# Nanobody variants against a Methylobacterium DUF6894 family protein

Target, a DUF6894 family protein from Methylobacterium: MEVHMICRFYFDLADGHTAIQDEEGVEADNYDQALRQASAEIDAMHVRGEMAGIAPYWQLVIRDENGTILSSIPLS

Starting nanobody, numbered sequentially rather than by an antibody scheme: QVQLVESGGGSVQAGGSLRLSCAASGVISSLDIMGWFRQAPGKQREFVAAILLASDNPYYADSVKGRFTITRDNAKNTMYLQMDSLKPEDTAVYYCNARKIRIFEGTYDYWGQGTQVTVSS

Co-folded model of the target and the binder:
């Protein structure tokens, strides 16, 4: 019987100089699921108008629970 | 649990200057961004300027770059917007804003009551 371990991923907002660190994170089965969750939430932030006052060059930086940076995705 | 109070609005002639202040109180240590938005009659509220609280790194809407300067006094928990070379198009109610960004639980926004800025020709 296979055992699946849930991982925790963190999503920081960064402009290349400063980061707003995600302190809570989210649980996901793997990196691909975490990436899909992040992408969906970015879309929701746009719909809710939460991008006002966020510069277009900011990135969402994905890191694991060890602090390793896995990828960056654009907010726009 | 955060309160924002603006001051410094008023009427000036085109080319003049004003300085807006926003005093913050309450549980402010966890906030990420403070800034200014404005709304003219019949228009949508628009972004003016903001500052990252961790670094004091400012950023501006294109329409105000070079004319407006945002700064903070950390000791007083007060943010300022210095507005120079004012134009009639800058006429609006200016709102102080503070944010805690939470990607999945939604952004928390706090707003002041607004202060009127009127720029006459």
């Amino acid at each position: 019987m296979e055992v699946h371990m849930i991982c925790r991923f963190y999503f920081d907002l960064a402009d290349g100089h400063t980061a707003i660190q995600d302190e809570e994170g989210v649980e996901a089965d793997n990196y691909d699921q975490a990436l899909r969750q992040a992408s969906a939430e970015i879309d929701a932030m746009h719909v809710r108008g939460e991008m006002a006052g966020i510069a277009p060059y900011w990135q969402l930086v994905i890191r694991d629970e060890n602090g390793t940076i896995l990828s960056s995705i654009p907010l726009s | 649990q955060v309160q924002l109070v603006e001051s410094g609005g008023g009427s000036v002639q085109a080319g003049g200057s004003l300085r807006l202040s926003c005093a913050a109180s309450g549980v402010i240590s966890s906030l990420d961004i403070m800034g200014w938005f404005r709304q003219a009659p019949g228009k949508q509220r628009e972004f003016v300027a903001a500052i990252l609280l961790a670094s004091d790194n400012p950023y501006y809407a294109d329409s105000v770059k070079g004319r407006f300067t945002i700064t903070r006094d950390n000791a007083k928990n007060t943010m300022y917007l210095q507005m120079d070379s004012l134009k009639p198009e800058d006429t609006a109610v200016y709102y102080c804003n503070a944010r805690k960004i939470r990607i999945f639980e939604g952004t928390y926004d706090y707003w002041g009551q607004g202060t009127q800025v009127t720029v006459s020709s």

All structures and binding effects described here are computed predictions, not measurements.

## CDR1 and the surface around target Ile20

The first variant carries Ile33→Ser, replacing a CDR1 residue that rests against target Ile20 and Trp58. It is predicted to engage the target less tightly than the template, the best design so far. No reliable pose emerges. Serine is probably too small and polar to cover these hydrophobic side chains.

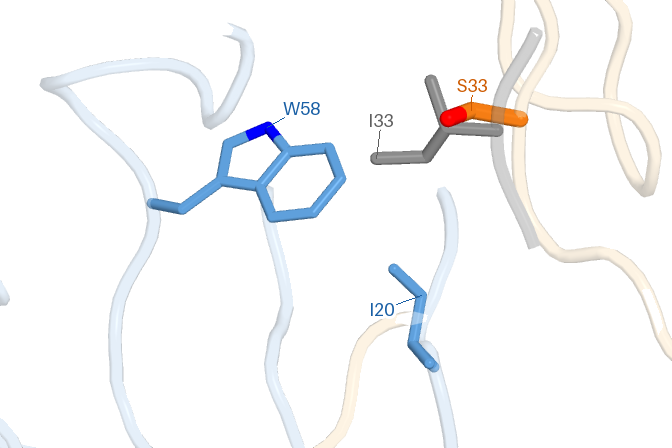
Ile33→Ser beside target Ile20 and Trp58, with the old side chain gray, the new one orange and target residues blue. Dashes in these pictures mark polar contacts in a single prediction; a bond that most other predictions lack is treated as absent in the text.

In Asp32→Leu/Tyr59→Met/Thr107→Ser, the original residues respectively touch target Ile20, pack and hydrogen-bond at Gly53, and graze Glu50. The variant is expected to bind far less avidly than the template. Its placement is uncertain, and although methionine cannot replace the tyrosine hydroxyl, no single mutation can be blamed.

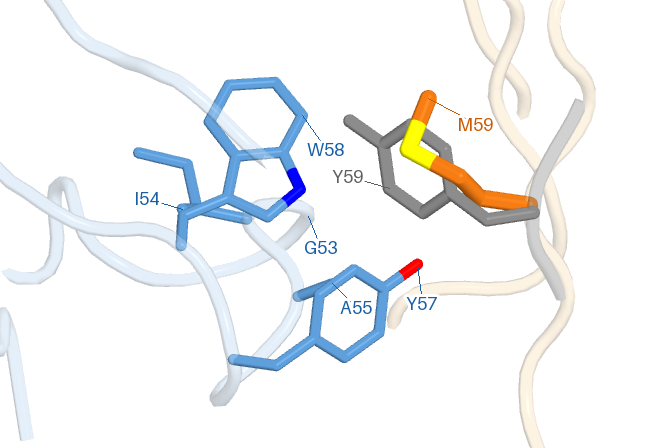
Tyr59→Met near target Gly53, Ile54 and Trp58, with the variant superposed on the earlier pose.

## CDR3 and its CDR2 neighbours

Phe104→Met replaces a CDR3 ring lying against target Phe11, Val26, Gln37, Ala38 and Glu41. Given this mutation, the model expects diminished binding, and it yields no dependable pose. In this particular template, the loop may rely on packing that flexible methionine reproduces poorly.

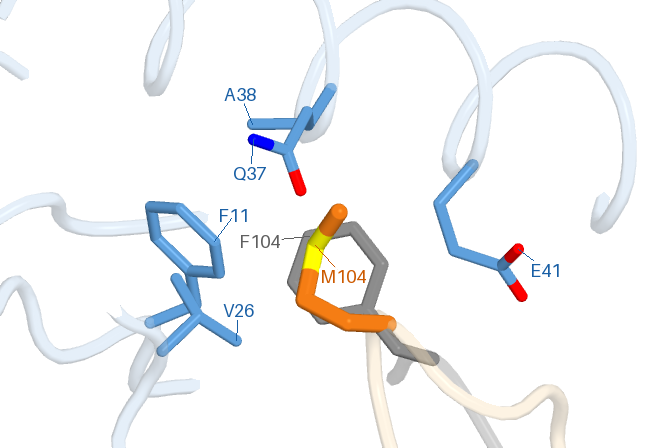
Phe104→Met among target Phe11, Val26, Gln37, Ala38 and Glu41.

Asn57→Tyr/Gly106→Arg alters an asparagine hydrogen-bonded to target Asp15 and a glycine that brushes Arg48. This binder is predicted to engage the target about as tightly as the template, which is retained. The new tyrosine packs and hydrogen-bonds with target His17, while the arginine only skims Glu50. Binder Ile33 loses target Ile20, so gains and losses may cancel.

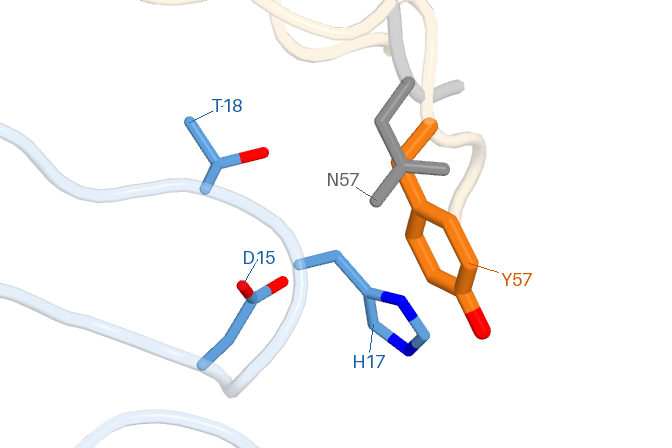
Asn57→Tyr beside target Asp15, His17 and Thr18.

Leu52→Val/Glu105→Arg changes a leucine contacting target Thr18, Ile20 and Trp58, and a glutamate close to the like-charged target Glu24. The variant is expected to bind more avidly and becomes the template. Val52 keeps the Trp58 contact. Arg105, although near target Arg8, forms a salt bridge with Glu24 and a hydrogen bond to the Gly25 backbone. Turning repulsion into attraction plausibly helps, but the valine's share is unresolved.

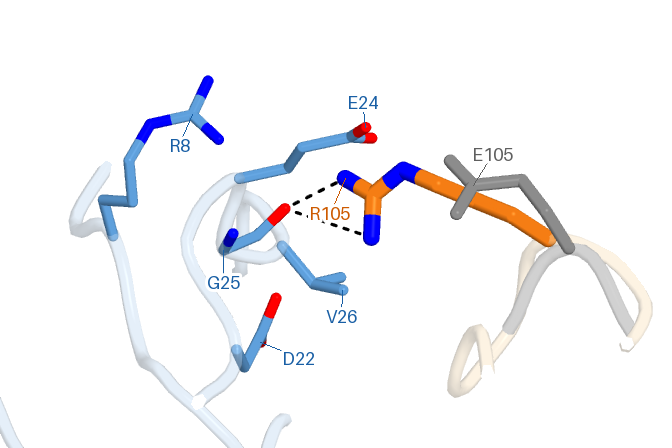
Glu105→Arg near target Arg8, Asp22, Glu24 and Gly25.

Arg105→Asn replaces the arginine just paired with target Glu24 and Gly25. The model expects diminished binding relative to the template. Asparagine hydrogen-bonds to Glu24, and binder Arg102 takes over the salt bridge, but the Gly25 bond disappears. This acidic loop appears to favor a long, positive side chain at binder position 105.

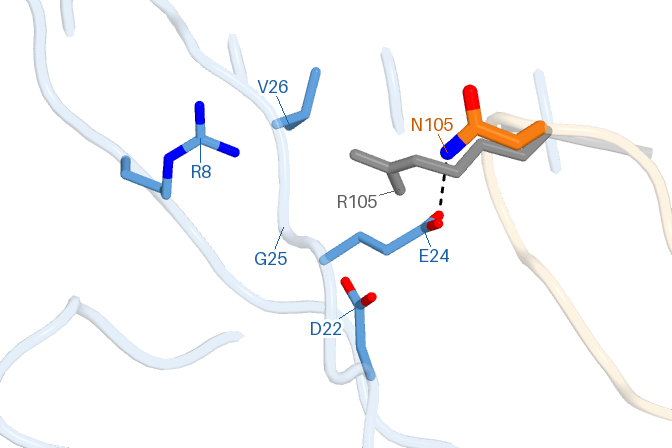
Arg105→Asn near target Asp22, Glu24 and Gly25.

Arg99→Trp exchanges a side chain that hydrogen-bonds to the target backbone at Glu50 and Ala52. The resulting binder is predicted to engage the target more tightly and is carried forward. Tryptophan lies against target Met51, Ala52 and Ile54, and burying this nonpolar patch probably outweighs the lost hydrogen bonds.

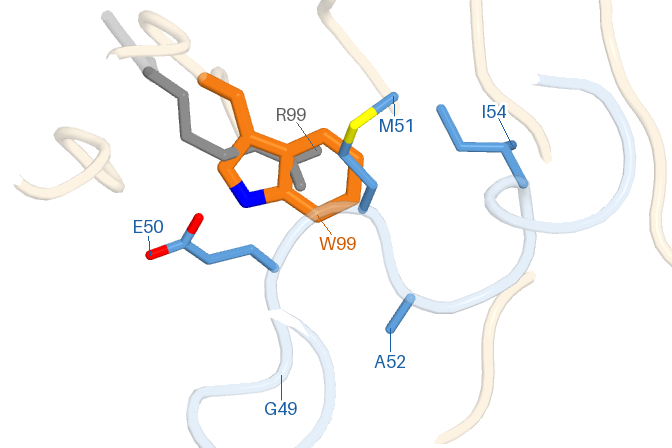
Arg99→Trp beside target Glu50, Met51, Ala52 and Ile54.

## The surface around target Ile54

Tyr59→Val/Trp99→Met replaces that tryptophan along with a tyrosine that hydrogen-bonds to target Asp15 and contacts target Ile54 and Tyr57. The variant is expected to bind much less avidly than the template. Val59 retains only Ile54, which Met99 scarcely reaches. The smaller side chains seem to leave this surface poorly covered, though their effects cannot be separated.

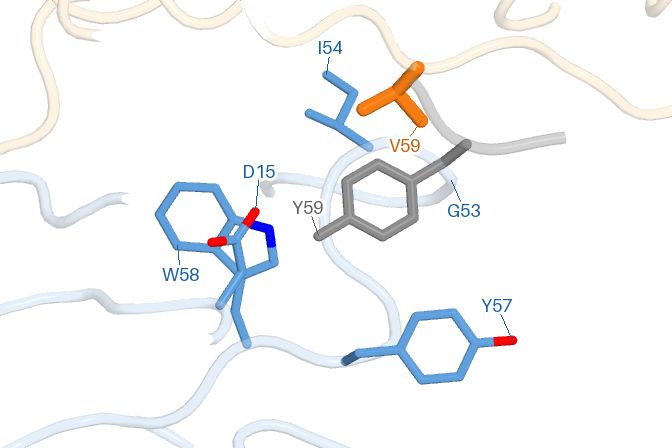
Tyr59→Val near target Asp15, Ile54 and Tyr57.

In Ile33→Ala/Val52→Lys/Ile101→Lys, the template residues respectively contact target Ile54; Thr18 and Trp58; and Leu13, Ile20 and Met51. The model expects sharply diminished binding and cannot place the variant confidently. Shortening one side chain while putting charges against mostly hydrophobic partners could explain the loss.

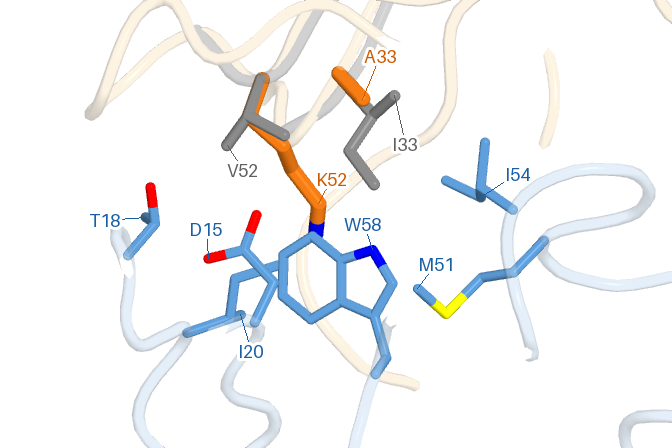
Val52→Lys and Ile33→Ala near target Thr18, Ile54 and Trp58, with the variant superposed on the earlier pose.

Thr107→Ile replaces a residue that now packs against and hydrogen-bonds to target Glu50. This binder is predicted to engage the target less tightly than the template. Isoleucine touches Glu50 and Met51 but offers the carboxylate no hydroxyl. That loss, with binder Phe37 and Trp99 leaving target Ala52, probably outweighs the added packing.

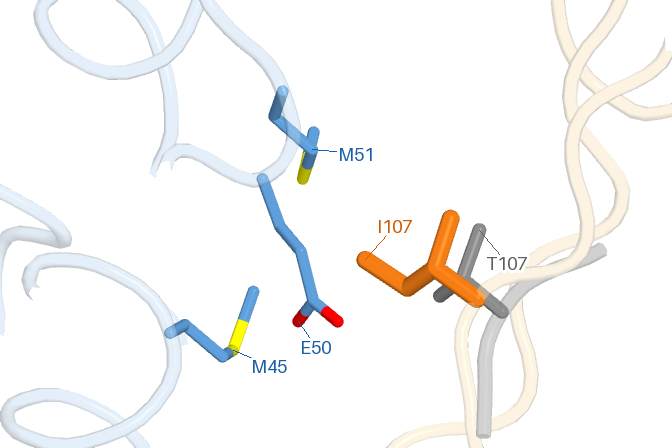
Thr107→Ile beside target Met45, Glu50 and Met51.

## Target His17, Thr18 and the CDR3 contact surface

Ser55→Gly removes a CDR2 side chain that touches and hydrogen-bonds to target Thr18. The variant is expected to bind less avidly than the template. Glycine hardly contacts Thr18, and binder Val52 loses it too. Although binder Asn57 gains a hydrogen bond there, the serine may be needed to seat the loop.

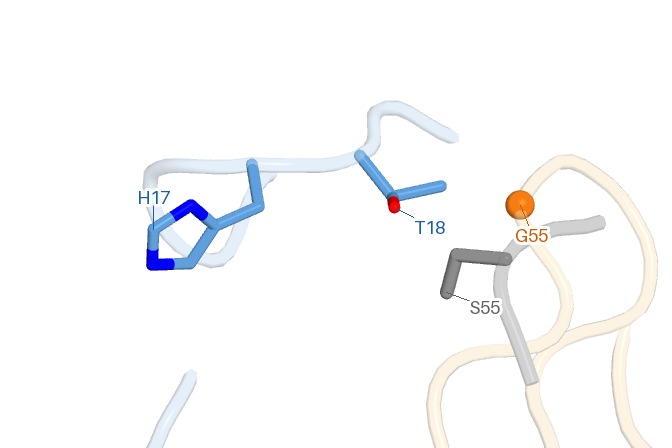
Ser55→Gly beside target His17 and Thr18.

Val52→His/Phe104→Arg changes the valine against target Thr18 and Trp58 and the ring against Phe11, Val26, Gln37 and Glu41. The model expects diminished binding relative to the template. His52 keeps the valine's partners, while Arg104 leaves Phe11 and forms a salt bridge with target Asp22. Binder Ser55 and Ile101 also lose contacts, so the cost may be spread across the interface.

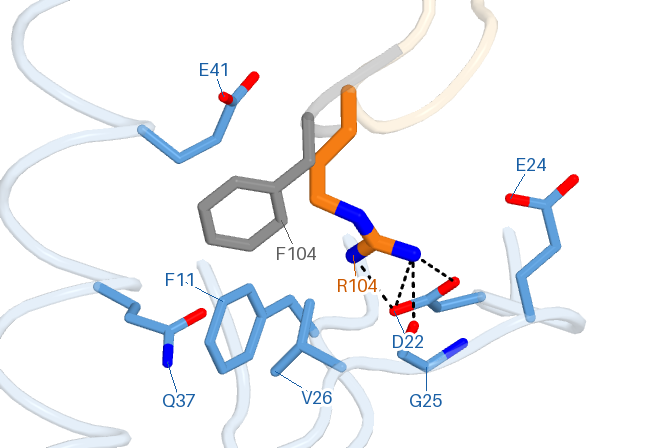
Phe104→Arg near target Phe11, Asp22, Gly25, Val26 and Glu41.

Asn57→Tyr, now alone, replaces an asparagine that hydrogen-bonds to target Asp15 and touches His17. This binder is predicted to engage the target more tightly and becomes the template. Tyrosine packs and hydrogen-bonds with His17, probably offering it a broader surface. Its earlier neutral result involved another template and an accompanying mutation, either of which could have masked a benefit.

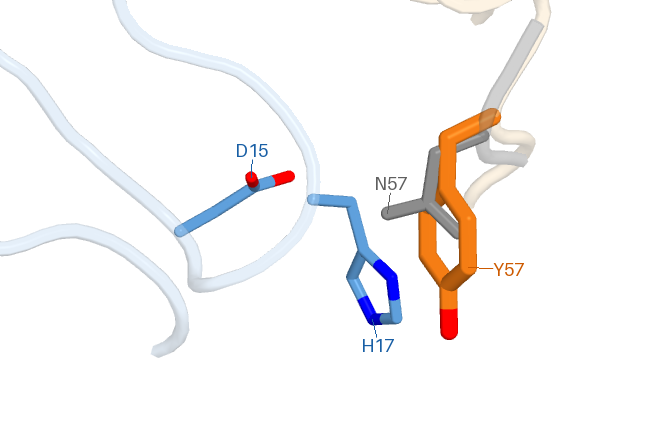
Asn57→Tyr beside target Asp15 and His17.

Ile101→Leu/Phe104→Glu/Gly106→Arg alters the isoleucine against target Leu13, Ile20 and Met51, the ring against Phe11 and its neighbours, and a glycine with no persistent contact. The variant is expected to bind more avidly, and all three mutations are carried forward.

Leu101 keeps the same partners, Glu104 only grazes target Glu24, and Arg106 lies against target Arg48 despite their shared charge. These contacts do not explain the gain. Binder Arg102 now hydrogen-bonds to the target Phe11 backbone, suggesting a rearranged CDR3 that can do without the ring.

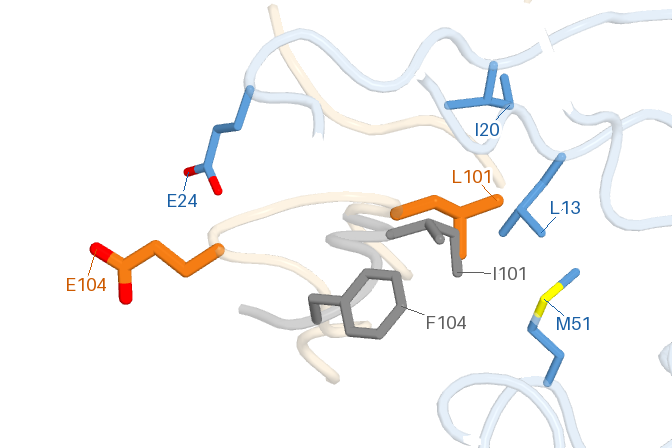
Phe104→Glu and Ile101→Leu near target Leu13, Ile20, Glu24 and Met51, with the previous binder superposed on the new pose.

Val52→Phe/Tyr57→Ser/Leu101→Gln replaces the residues contacting, respectively, target Thr18 and Trp58; His17; and Leu13, Ile20 and Met51. The model expects greatly diminished binding relative to the template, and no convincing pose is found. Crowding at binder position 52, lost ring packing at 57 and a buried amide at 101 are all possible causes.

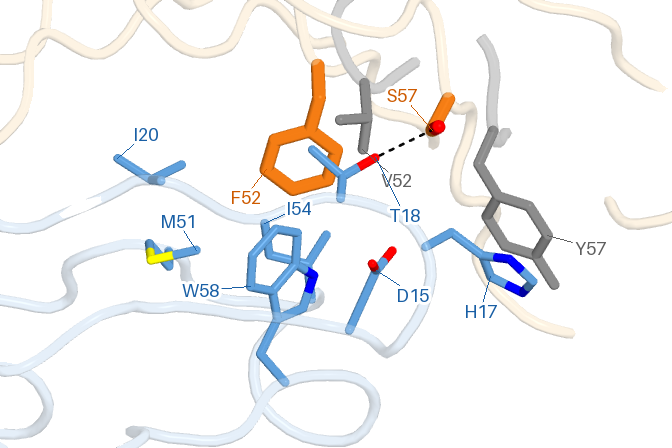
Val52→Phe and Tyr57→Ser near target His17, Thr18 and Trp58.

## The surfaces around target Glu41 and Trp58

Arg102→Ile replaces a side chain that lies along target Leu13, Ile20 and Asp22, hydrogen-bonds to the Phe11 backbone and pairs with Glu41. This binder is predicted to engage the target far less tightly than the template. Isoleucine makes no lasting contact, presumably because it lacks both the reach and the charged tip of arginine.

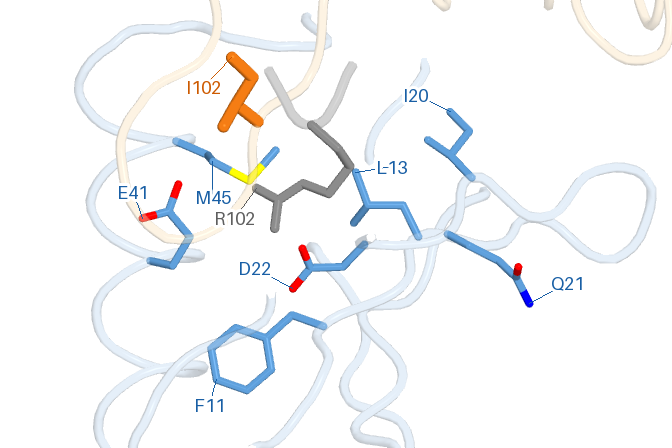
Arg102→Ile near target Phe11, Leu13, Ile20, Asp22 and Glu41.

Ile33→Thr changes a residue now resting on target Ile54 and Trp58. The variant is expected to bind much less avidly than the template. Threonine loses Trp58 and only brushes Ile54, while binder Leu101 loses target Ile20. Together with the serine result, this suggests that hydrophobic bulk matters here and that a branched shape alone is insufficient.

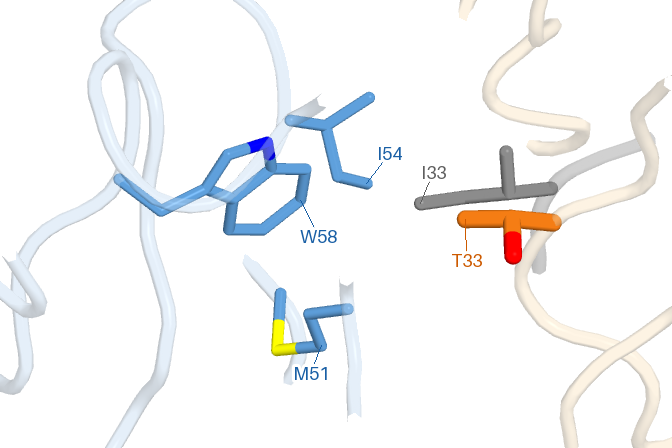
Ile33→Thr beside target Met51, Ile54 and Trp58.

## The complete interface

The best design carries Leu52→Val/Asn57→Tyr/Arg99→Trp/Ile101→Leu/Phe104→Glu/Glu105→Arg/Gly106→Arg. It has a confidently modelled interface and is predicted to bind far better than the starting nanobody.

Final sequence: QVQLVESGGGSVQAGGSLRLSCAASGVISSLDIMGWFRQAPGKQREFVAAIVLASDYPYYADSVKGRFTITRDNAKNTMYLQMDSLKPEDTAVYYCNAWKLRIERRTYDYWGQGTQVTVSS

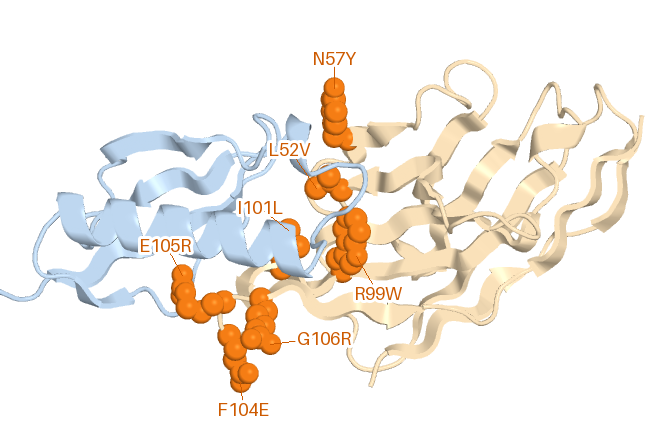
The final complex, with the target pale blue, the binder pale orange and side chains that differ from the start as orange spheres.

The predictions favor hydrophobic cover over target Leu13, Ile20, Met51, Ile54 and Trp58, supplied by binder Ile33, Val52, Trp99 and Leu101. Single mutations support isoleucine at 33 and tryptophan at 99, whereas positions 52 and 101 change only in combinations.

Beside this patch, they favor long, positive side chains at binder positions 102 and 105. In the final model both arginines pair with target Glu41 and hydrogen-bond to the target backbone, and Arg105 also pairs with Asp22. At the edges, the preferred binder residues are Ser55 against target Thr18, Tyr57 against His17, Tyr59 against Asp15 and Thr107 against Glu50.

The predictions argue against small or polar residues at binder position 33, replacing either of those arginines with a shorter neutral residue, and removing the hydroxyl at 55 or 107. Position 104 appears to depend on context, and binder Glu104 and Arg106 are best treated as parts of a combination with Leu101, since neither is tested alone.